Designing an antibody Fv against a ChsH2 rubredoxin-like zinc ribbon domain-containing protein

Target, from an Actinomycetes bacterium: MSGLSVWRCESCGRRIFPRRELCPYCGGRTFAAERADRGIATQVTSHRGVGLACVRVGDDVTLLTRADPAVAMGSEVTLRVDGGAPVAEIP

Starting Fv, with heavy (HC) and light (LC) chains each numbered sequentially: VH: QVQLQQPGAEVVKPGASVRLSCKASGYTFTKHAMNWVKQRPGQGLEWIGNIFPKDGITNHNEKFKSKATLTADTSSSTAYMQLSSLTSDDSAVYYCARLVFIEPDGNYWGQGTTLTVSS VL: DVQMTQSPASLSVSVGETVTITCRASENIYYDLAWYQQKQGKSPQLLVYAAAFLGAGVPSRFSGSGSGTQYSLKINSLQSEDFGSYYCQHLYSLPLTFGSGTKLEIK

In silico complex, binder last:
């Protein structure tokens, strides 16, 4: 089961995950669901063996994910949900 | 470069209203929410609310919903916060801020306006 | 509302030591947390965004970590310019609550 639902803010058009009460960019409260299954890791970090990545999907969507250790800045990644959290991994 | 300009100080009497301003430059004003934050002397930070200038959508901390009215003028790239029925509890520094937490340079603060409510 | 419990409230340490400040959220906030430094008389400045990524121009002696409800800011090799107050903030839901702050005093 690949991909995850991202939530496009109907006020500013930016996409977020997970669904929140308000858009972190503009404060809008209404969203439309979209599927995202791939992206590019634009920033990565790790702490005590746990990787995190900012993943760009499409034009300017940025998701905050956990990341497998193989994910590096610039990696193409696939996206999935694990235990309610988004995960980026090498295809 | 992004700048948020605020007047340095305002002195007002109890019971009055005041309108604080925040003039934005260096980015597209209509693409980002403007946030307002209160800090009483020697105390921590409180989020008041925000406004999206493109469509005027606002969100408030419920604590401030009847105290603060948020507006924006897109032609002058200026956000406003009106504080009503002022009391000494409203004496504080008020910041405007662009708060975007998924980008390394998405976070910018004004220098703050010191509001003194004094009889 | 999501409650933010920040600790310690104050800390007195020497230059060169390592400091850890923590924030606990009352529910999972999914890394949606920032850390700020505020020097006296100045506006806050971003240190860490998205729990673990350094803001632009922030020295590498600062680091953020955590997940779920527990988040930390670490300062390695404390410098004299690190004196000031530190705040966390979540942006997960309304209201966008700050932690109560940590005042860092240099011995």
């Amino acid at each position: 089961m690949s991909g995850l639902s991202v939530w496009r803010c109907e006020s500013c058009g930016r996409r977020i995950f997970p669904r929140r009460e308000l858009c972190p960019y503009c404060g809008g409260r209404t969203f439309a669901a979209e599927r995202a299954d791939r992206g590019i890791a634009t920033q990565v970090t790790s702490h005590r063996g746990v990787g995190l990545a900012c993943v760009r999907v499409g034009d300017d969507v940025t998701l905050l994910t956990r990341a497998d250790p193989a994910v590096a800045m610039g990696s193409e990644v696939t996206l999935r949900v694990d235990g309610g959290a988004p995960v980026a991994e090498i295809p | 470069q992004v700048q948020l300009q605020q007047p340095g100080a305002e002195v007002v009497k109890p019971g009055a209203s005041v309108r604080l301003s925040c003039k934005a430059s260096g980015y597209t004003f209509t693409k980002h929410a403007m946030n307002w934050v209160k800090q009483r002397p020697g105390q921590g930070l409180e989020w008041i609310g925000n406004i999206f200038p493109k469509d005027g959508i606002t969100n408030h901390n419920e604590k401030f919903k009847s105290k603060a009215t948020l507006t924006a003028d897109t032609s002058s790239s200026t956000a406003y916060m009106q504080l009503s029925s002022l009391t000494s509890d409203d004496s504080a520094v008020y910041y405007c801020a662009r708060l975007v937490f998924i980008e390394p340079d998405g976070n910018y603060w004004g220098q703050g306006t010191t509001l003194t409510v004094s009889s | 509302d999501v409650q933010m419990t920040q600790s310690p409230a104050s800390l007195s340490v020497s230059v060169g030591e390592t400091v850890t400040i923590t924030c606990r959220a009352s529910e999972n906030i999914y890394y949606d947390l920032a850390w700020y430094q505020q020097k006296q008389g100045k506006s806050p400045q971003l240190l860490v965004y998205a729990a673990a990524f350094l803001g632009a121009g922030v020295p590498s002696r600062f680091s953020g970590s955590g997940s779920g409800t527990q988040y930390s800011l670490k300062i390695n090799s404390l410098q004299s310019e690190d004196f000031g107050s530190y705040y966390c903030q979540h942006l997960y839901s309304l209201p966008l609550t700050f932690g109560s702050g940590t005042k860092l005093e240099i011995k």

All structures and outcomes here are computed predictions, and none has been tested experimentally.

Step 1. Problem: Say whether LC Y31→I/Y49→F is predicted to hurt or help binding to the target. Solution: It hurts, and the starting design stays. LC Y31 packs against target L52 and L64, while LC Y49 hydrogen-bonds to target Q43. Isoleucine offers less surface and phenylalanine lacks the hydroxyl, so either could matter, but the variant cannot be placed reliably on the target.

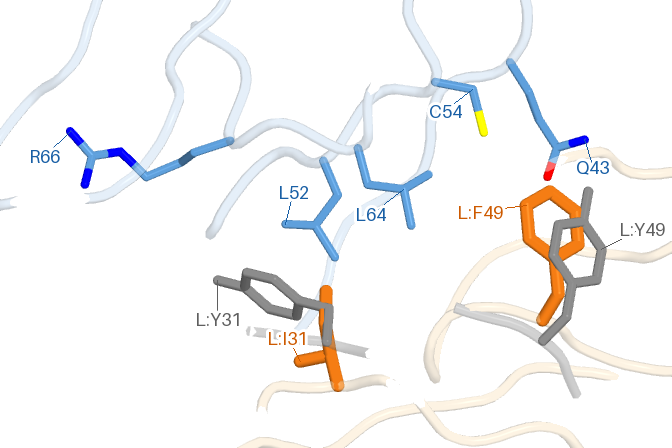
LC Y31→I/Y49→F near target Q43, L52 and L64, with old side chains gray, new ones orange and target residues blue. Each close-up shows one of several predicted models, with close polar atoms joined by dashes; the text goes by what most predictions agree on, which may be fewer bonds.

Step 2. Problem: Is HC F52→L harmful or helpful to the modelled complex? Solution: Very helpful, and the swap is kept. In CDR-H2, leucine covers the same target S11, C12 and C26 as phenylalanine. Its smaller size may let the loop settle, since HC N50 and K54 gain hydrogen bonds to the backbone of target Y25 and S11, respectively. HC V100 also reaches target R14, although two LC contacts are lost.

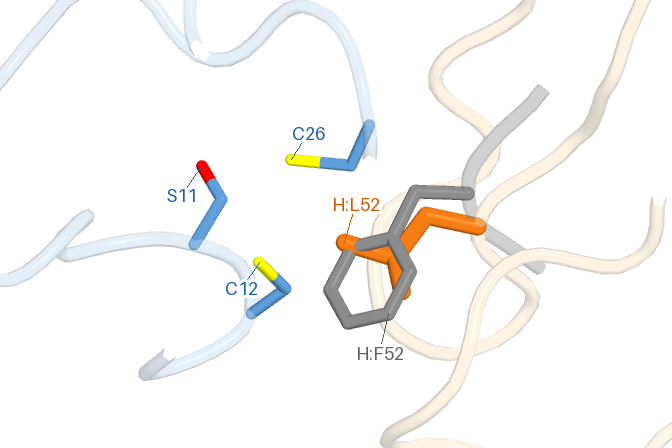
HC F52→L beside target S11, C12 and C26.

Step 3. Problem: If LC Y31→W/L91→A were made, would predicted binding suffer? Solution: No, it would hold about steady, and the best design so far is unchanged. In CDR-L1, tryptophan keeps target L52 and L64 and trades H47 for T65 and R66. LC position 91 only grazes target R20 and P24 with either side chain, so its size seems to matter little.

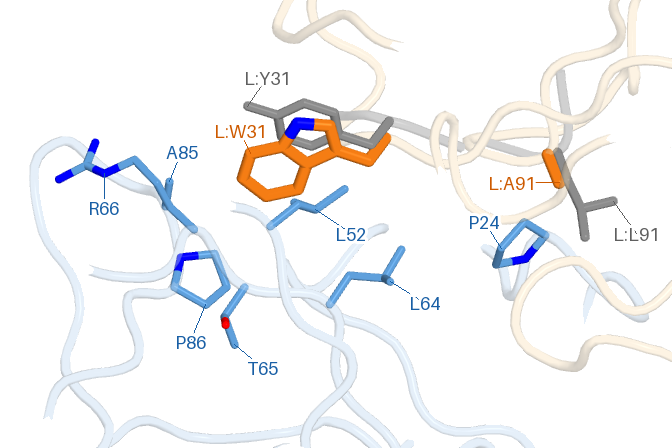
LC Y31→W/L91→A with target P24, L52, L64, T65 and R66.

Step 4. Problem: Say whether LC Y30→L/Y31→W/Y92→F should hurt or help binding. Solution: It is predicted to help, and all three swaps carry forward. LC Y30 only brushes target L64, whereas leucine rests on target P18 and A85. LC W31 holds target L52 and L64, exchanging H47 for R66 and A85. LC F92, in CDR-L3, retains the packing and backbone hydrogen bond with target R20 and adds P18. Better nonpolar coverage plausibly outweighs the lost salt bridge between LC D32 and target R20, though no single swap can be credited.

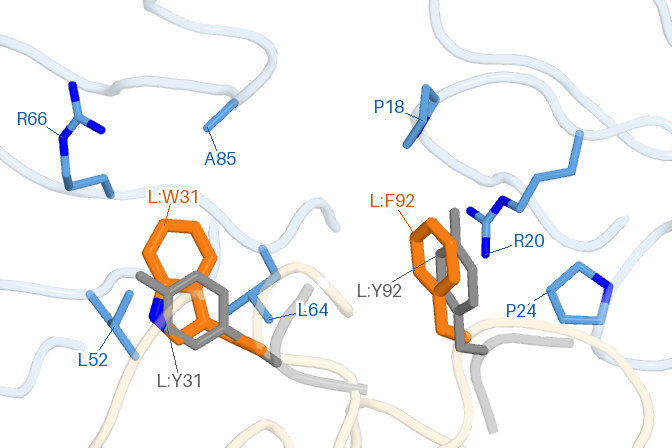
LC Y31→W/Y92→F among target P18, R20, L52, L64, R66 and A85.

Step 5. Problem: Is HC N50→I expected to be harmful or helpful to the complex? Solution: Very harmful, so it is dropped. Asparagine's hydrogen bond to the target Y25 backbone gives way to packing on target Y25 and C26. HC K54 and D55 also lose their bonds to target S11, and HC N59 its bond to target C26. Isoleucine branches close to its backbone and may push CDR-H2 out of position.

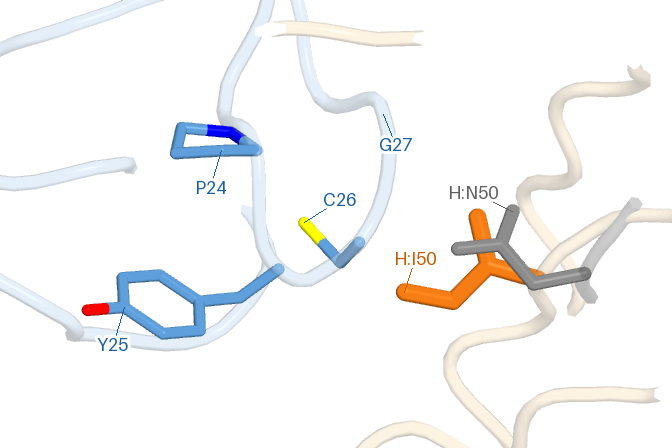
HC N50→I against target P24, Y25, C26 and G27.

Step 6. Problem: If HC L99→Y/LC F53→Y were made, would modelled binding suffer? Solution: Yes, severely, and neither swap is kept. HC L99 lies just within reach of target Y25, while LC F53, in CDR-L2, nestles among target Q43, V44, T45, L52, A53, C54 and L64. A hydroxyl may fit poorly there, or the larger HC residue may crowd CDR-H3. With no dependable pose, the cause stays open.

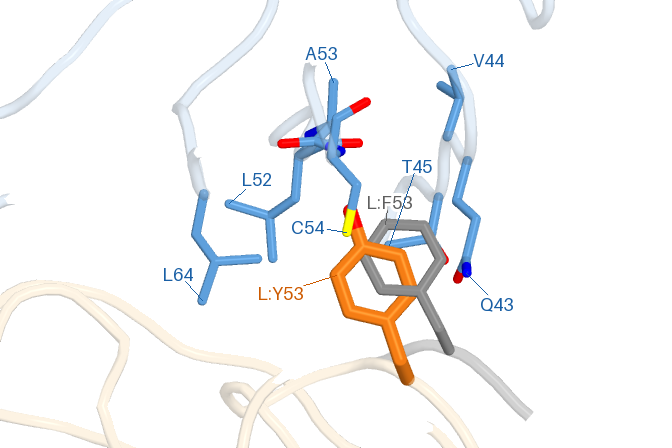
LC F53→Y with target Q43 to T45, L52 to C54, and L64.

Step 7. Problem: Say whether HC L52→F/HC V100→G/LC F53→I hurts or helps computed binding. Solution: It hurts badly, and the best design so far stands. The restored HC F52 leaves target S11 and C12 for the stretch from P24 to G27, and the HC N50 and K54 hydrogen bonds vanish. Glycine at HC 100 has no side chain to meet target R14. LC I53 retains only target C54 from the ring's broad patch. Each change could contribute, and step 2 already favors leucine at HC 52.

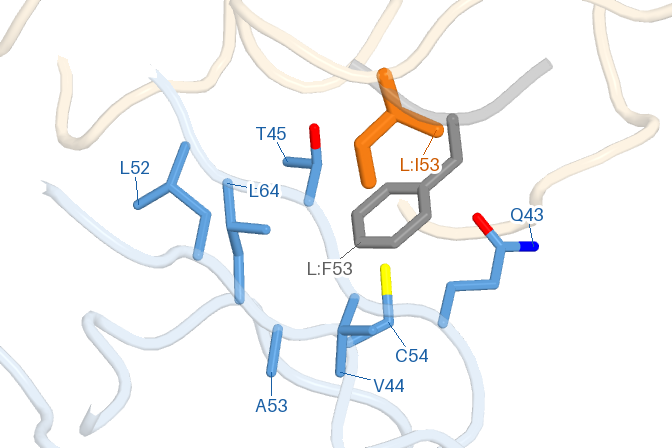
LC F53→I facing target Q43 to T45, L52 to C54, and L64.

Step 8. Problem: Is HC N59→W/LC F53→E harmful or helpful to the predicted complex? Solution: Strongly harmful, and the pair is discarded. HC N59 hydrogen-bonds to the target C26 backbone, a role that bulky tryptophan may be unable to fill. Glutamate brings a charge to the largely nonpolar patch under LC F53. Both explanations are tentative because no convincing binding arrangement emerges.

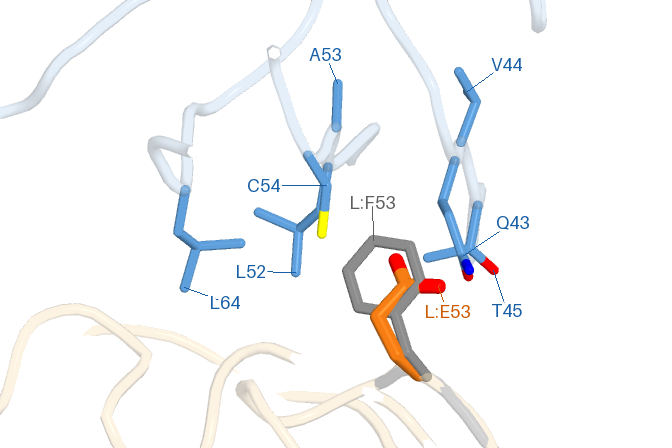
LC F53→E, overlaid on the earlier design's pose, near target Q43 to T45 and L52 to C54.

Step 9. Problem: If LC Y49→W/L91→A were made, would binding be expected to suffer? Solution: No, it would actually improve, and both swaps are adopted. Framework residue LC 49 exchanges a hydrogen bond to target Q43 for packing on target Q43 and C54. LC 91 still only skims target P24. Elsewhere, HC V100 replaces HC F101 against target Y25, and contacts with target T62 and A85 are lost. The broader ring is the likelier source of the gain, but it is never tested alone.

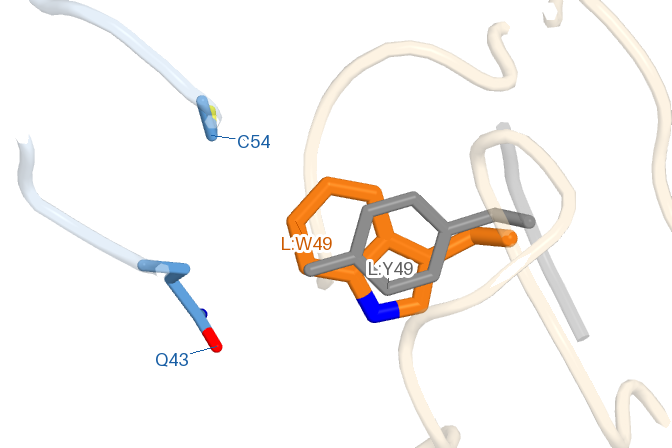
LC Y49→W beside target Q43 and C54.

Step 10. Problem: Say whether HC N59→S/LC F53→K hurts or helps binding in the model. Solution: It hurts greatly, so neither swap stays. Serine may be too short to reach the target C26 backbone as HC N59 does. Lysine places a flexible, charged chain where LC F53 lies against target Q43 to T45 and L52 to C54. The variant's position is too uncertain to separate these effects.

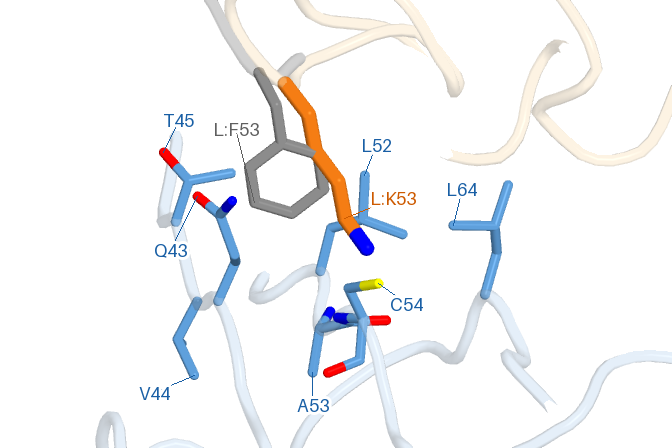
LC F53→K, superimposed on the earlier design's pose, near target Q43 to T45 and L52 to C54.

Step 11. Problem: Is HC L52→Q/D55→Y/I102→F predicted to be harmful or helpful to the complex? Solution: Very harmful, and the set is rejected. HC Q52 hydrogen-bonds to target S11 and keeps C26 but loses C12. HC Y55 packs on target S11, which aspartate scarcely meets. In CDR-H3, HC F102 adds target P24 and Y25 to L64. Yet the pose shifts, and the earlier hydrogen bonds from HC N50, K54 and N59 break as others form. The extra bulk seems to disrupt a better arrangement.

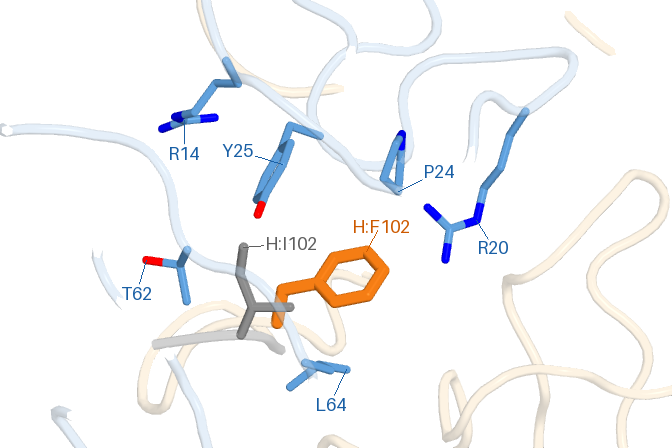
HC I102→F near target P24, Y25, T62 and L64.

Step 12. Problem: If LC L30→Q/D32→H/L94→F were made, would computed binding suffer? Solution: Yes, by a wide margin, and the best design so far remains. LC L30 sits on target F17 and A85, while the more polar glutamine meets only target P18. LC H32 packs on target L64, which aspartate hardly reaches. LC F94 spreads from target P24 across Y25, C26 and G27, possibly crowding the heavy chain: HC K54 loses its bond to target S11, and HC V100 leaves target Y25.

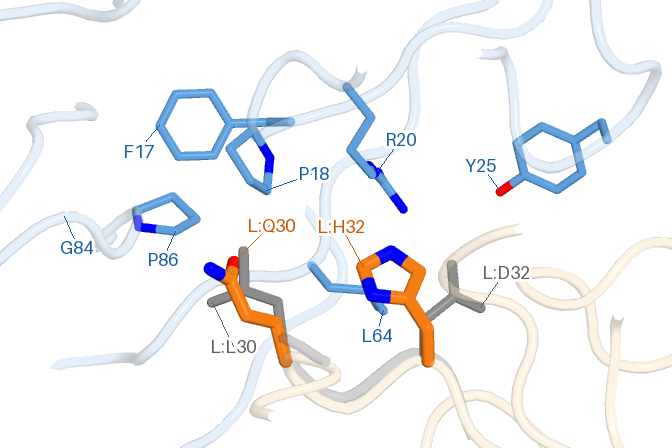
LC L30→Q/D32→H with target F17, P18, Y25 and L64.

Step 13. Problem: Say whether HC D55→R is expected to hurt or help binding. Solution: It hurts sharply and is not kept. Aspartate makes only glancing contact with target S11, and arginine finds no stable partner. The HC K54 bond to target S11 disappears, as does HC V100 packing on target R14. Reversing the charge next to HC K54 may unsettle the loop, suggesting an indirect role for the aspartate.

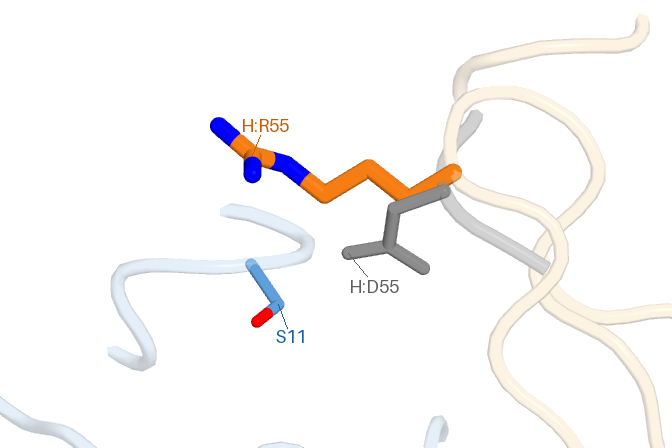
HC D55→R near target S11.

Step 14. Problem: Is HC N50→L harmful or helpful to the modelled complex? Solution: Neither; it is roughly neutral, and asparagine stays. Leucine replaces the hydrogen bond to the target Y25 backbone with packing on target C26. HC N59 loses its bond to target C26, while LC L94 gains target L22. Unlike isoleucine in step 5, leucine spares the bond from HC K54 to target S11, so shape may matter more here than polarity.

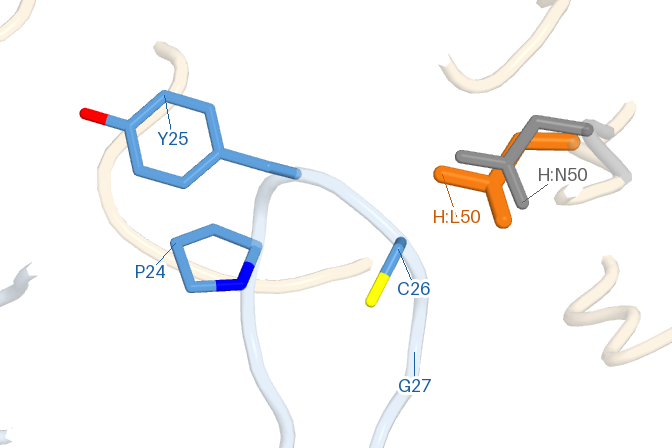
HC N50→L against target P24, Y25, C26 and G27.

Step 15. Problem: If LC L96→M were made, would predicted binding suffer? Solution: Yes, heavily, and leucine is retained. This CDR-L3 residue lightly brushes target P24, and methionine does likewise with target P24 and Y25. The contacts do not explain so large a drop.

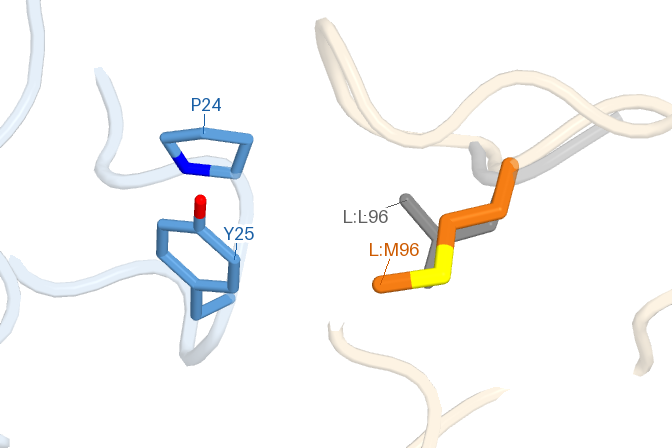
LC L96→M near target P24 and Y25.

The overall best design comes from step 9 and is predicted to bind far better than the start, with a confidently modelled interface. It carries HC F52→L and LC Y30→L/Y31→W/Y49→W/L91→A/Y92→F.

Final sequence: VH: QVQLQQPGAEVVKPGASVRLSCKASGYTFTKHAMNWVKQRPGQGLEWIGNILPKDGITNHNEKFKSKATLTADTSSSTAYMQLSSLTSDDSAVYYCARLVFIEPDGNYWGQGTTLTVSS VL: DVQMTQSPASLSVSVGETVTITCRASENILWDLAWYQQKQGKSPQLLVWAAAFLGAGVPSRFSGSGSGTQYSLKINSLQSEDFGSYYCQHAFSLPLTFGSGTKLEIK

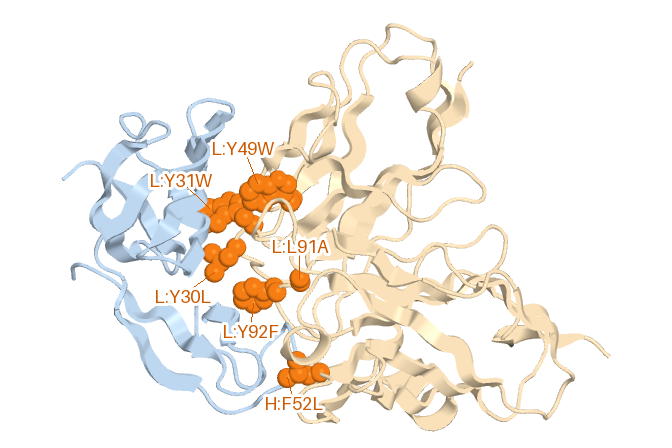
The final complex, with the target pale blue, the binder pale orange and side chains that differ from the start as orange spheres.

On the target's strands, the predictions favor broad aromatic side chains: LC W31 over target L52 and L64 to R66, LC W49 over target Q43 and C54, and LC F53 across target Q43 to T45 and L52 to C54. Every replacement of LC F53 fares badly, though always alongside other swaps. Nonpolar LC L30 and F92 suit the neighboring target F17, P18, R20 and A85.

At the target's cysteine-bearing loops, the predictions favor a compact leucine at HC 52, with HC N50, K54 and N59 bonding to the backbone of target Y25, S11 and C26, respectively. In CDR-H3, nonpolar HC V100 and I102 cover target R14, Y25 and L64, while HC E103 forms a salt bridge with target R14. The models argue against isoleucine at HC 50, phenylalanine at HC 52, arginine at HC 55 and methionine at LC 96, and against added bulk that costs the hydrogen bond between HC K54 and target S11.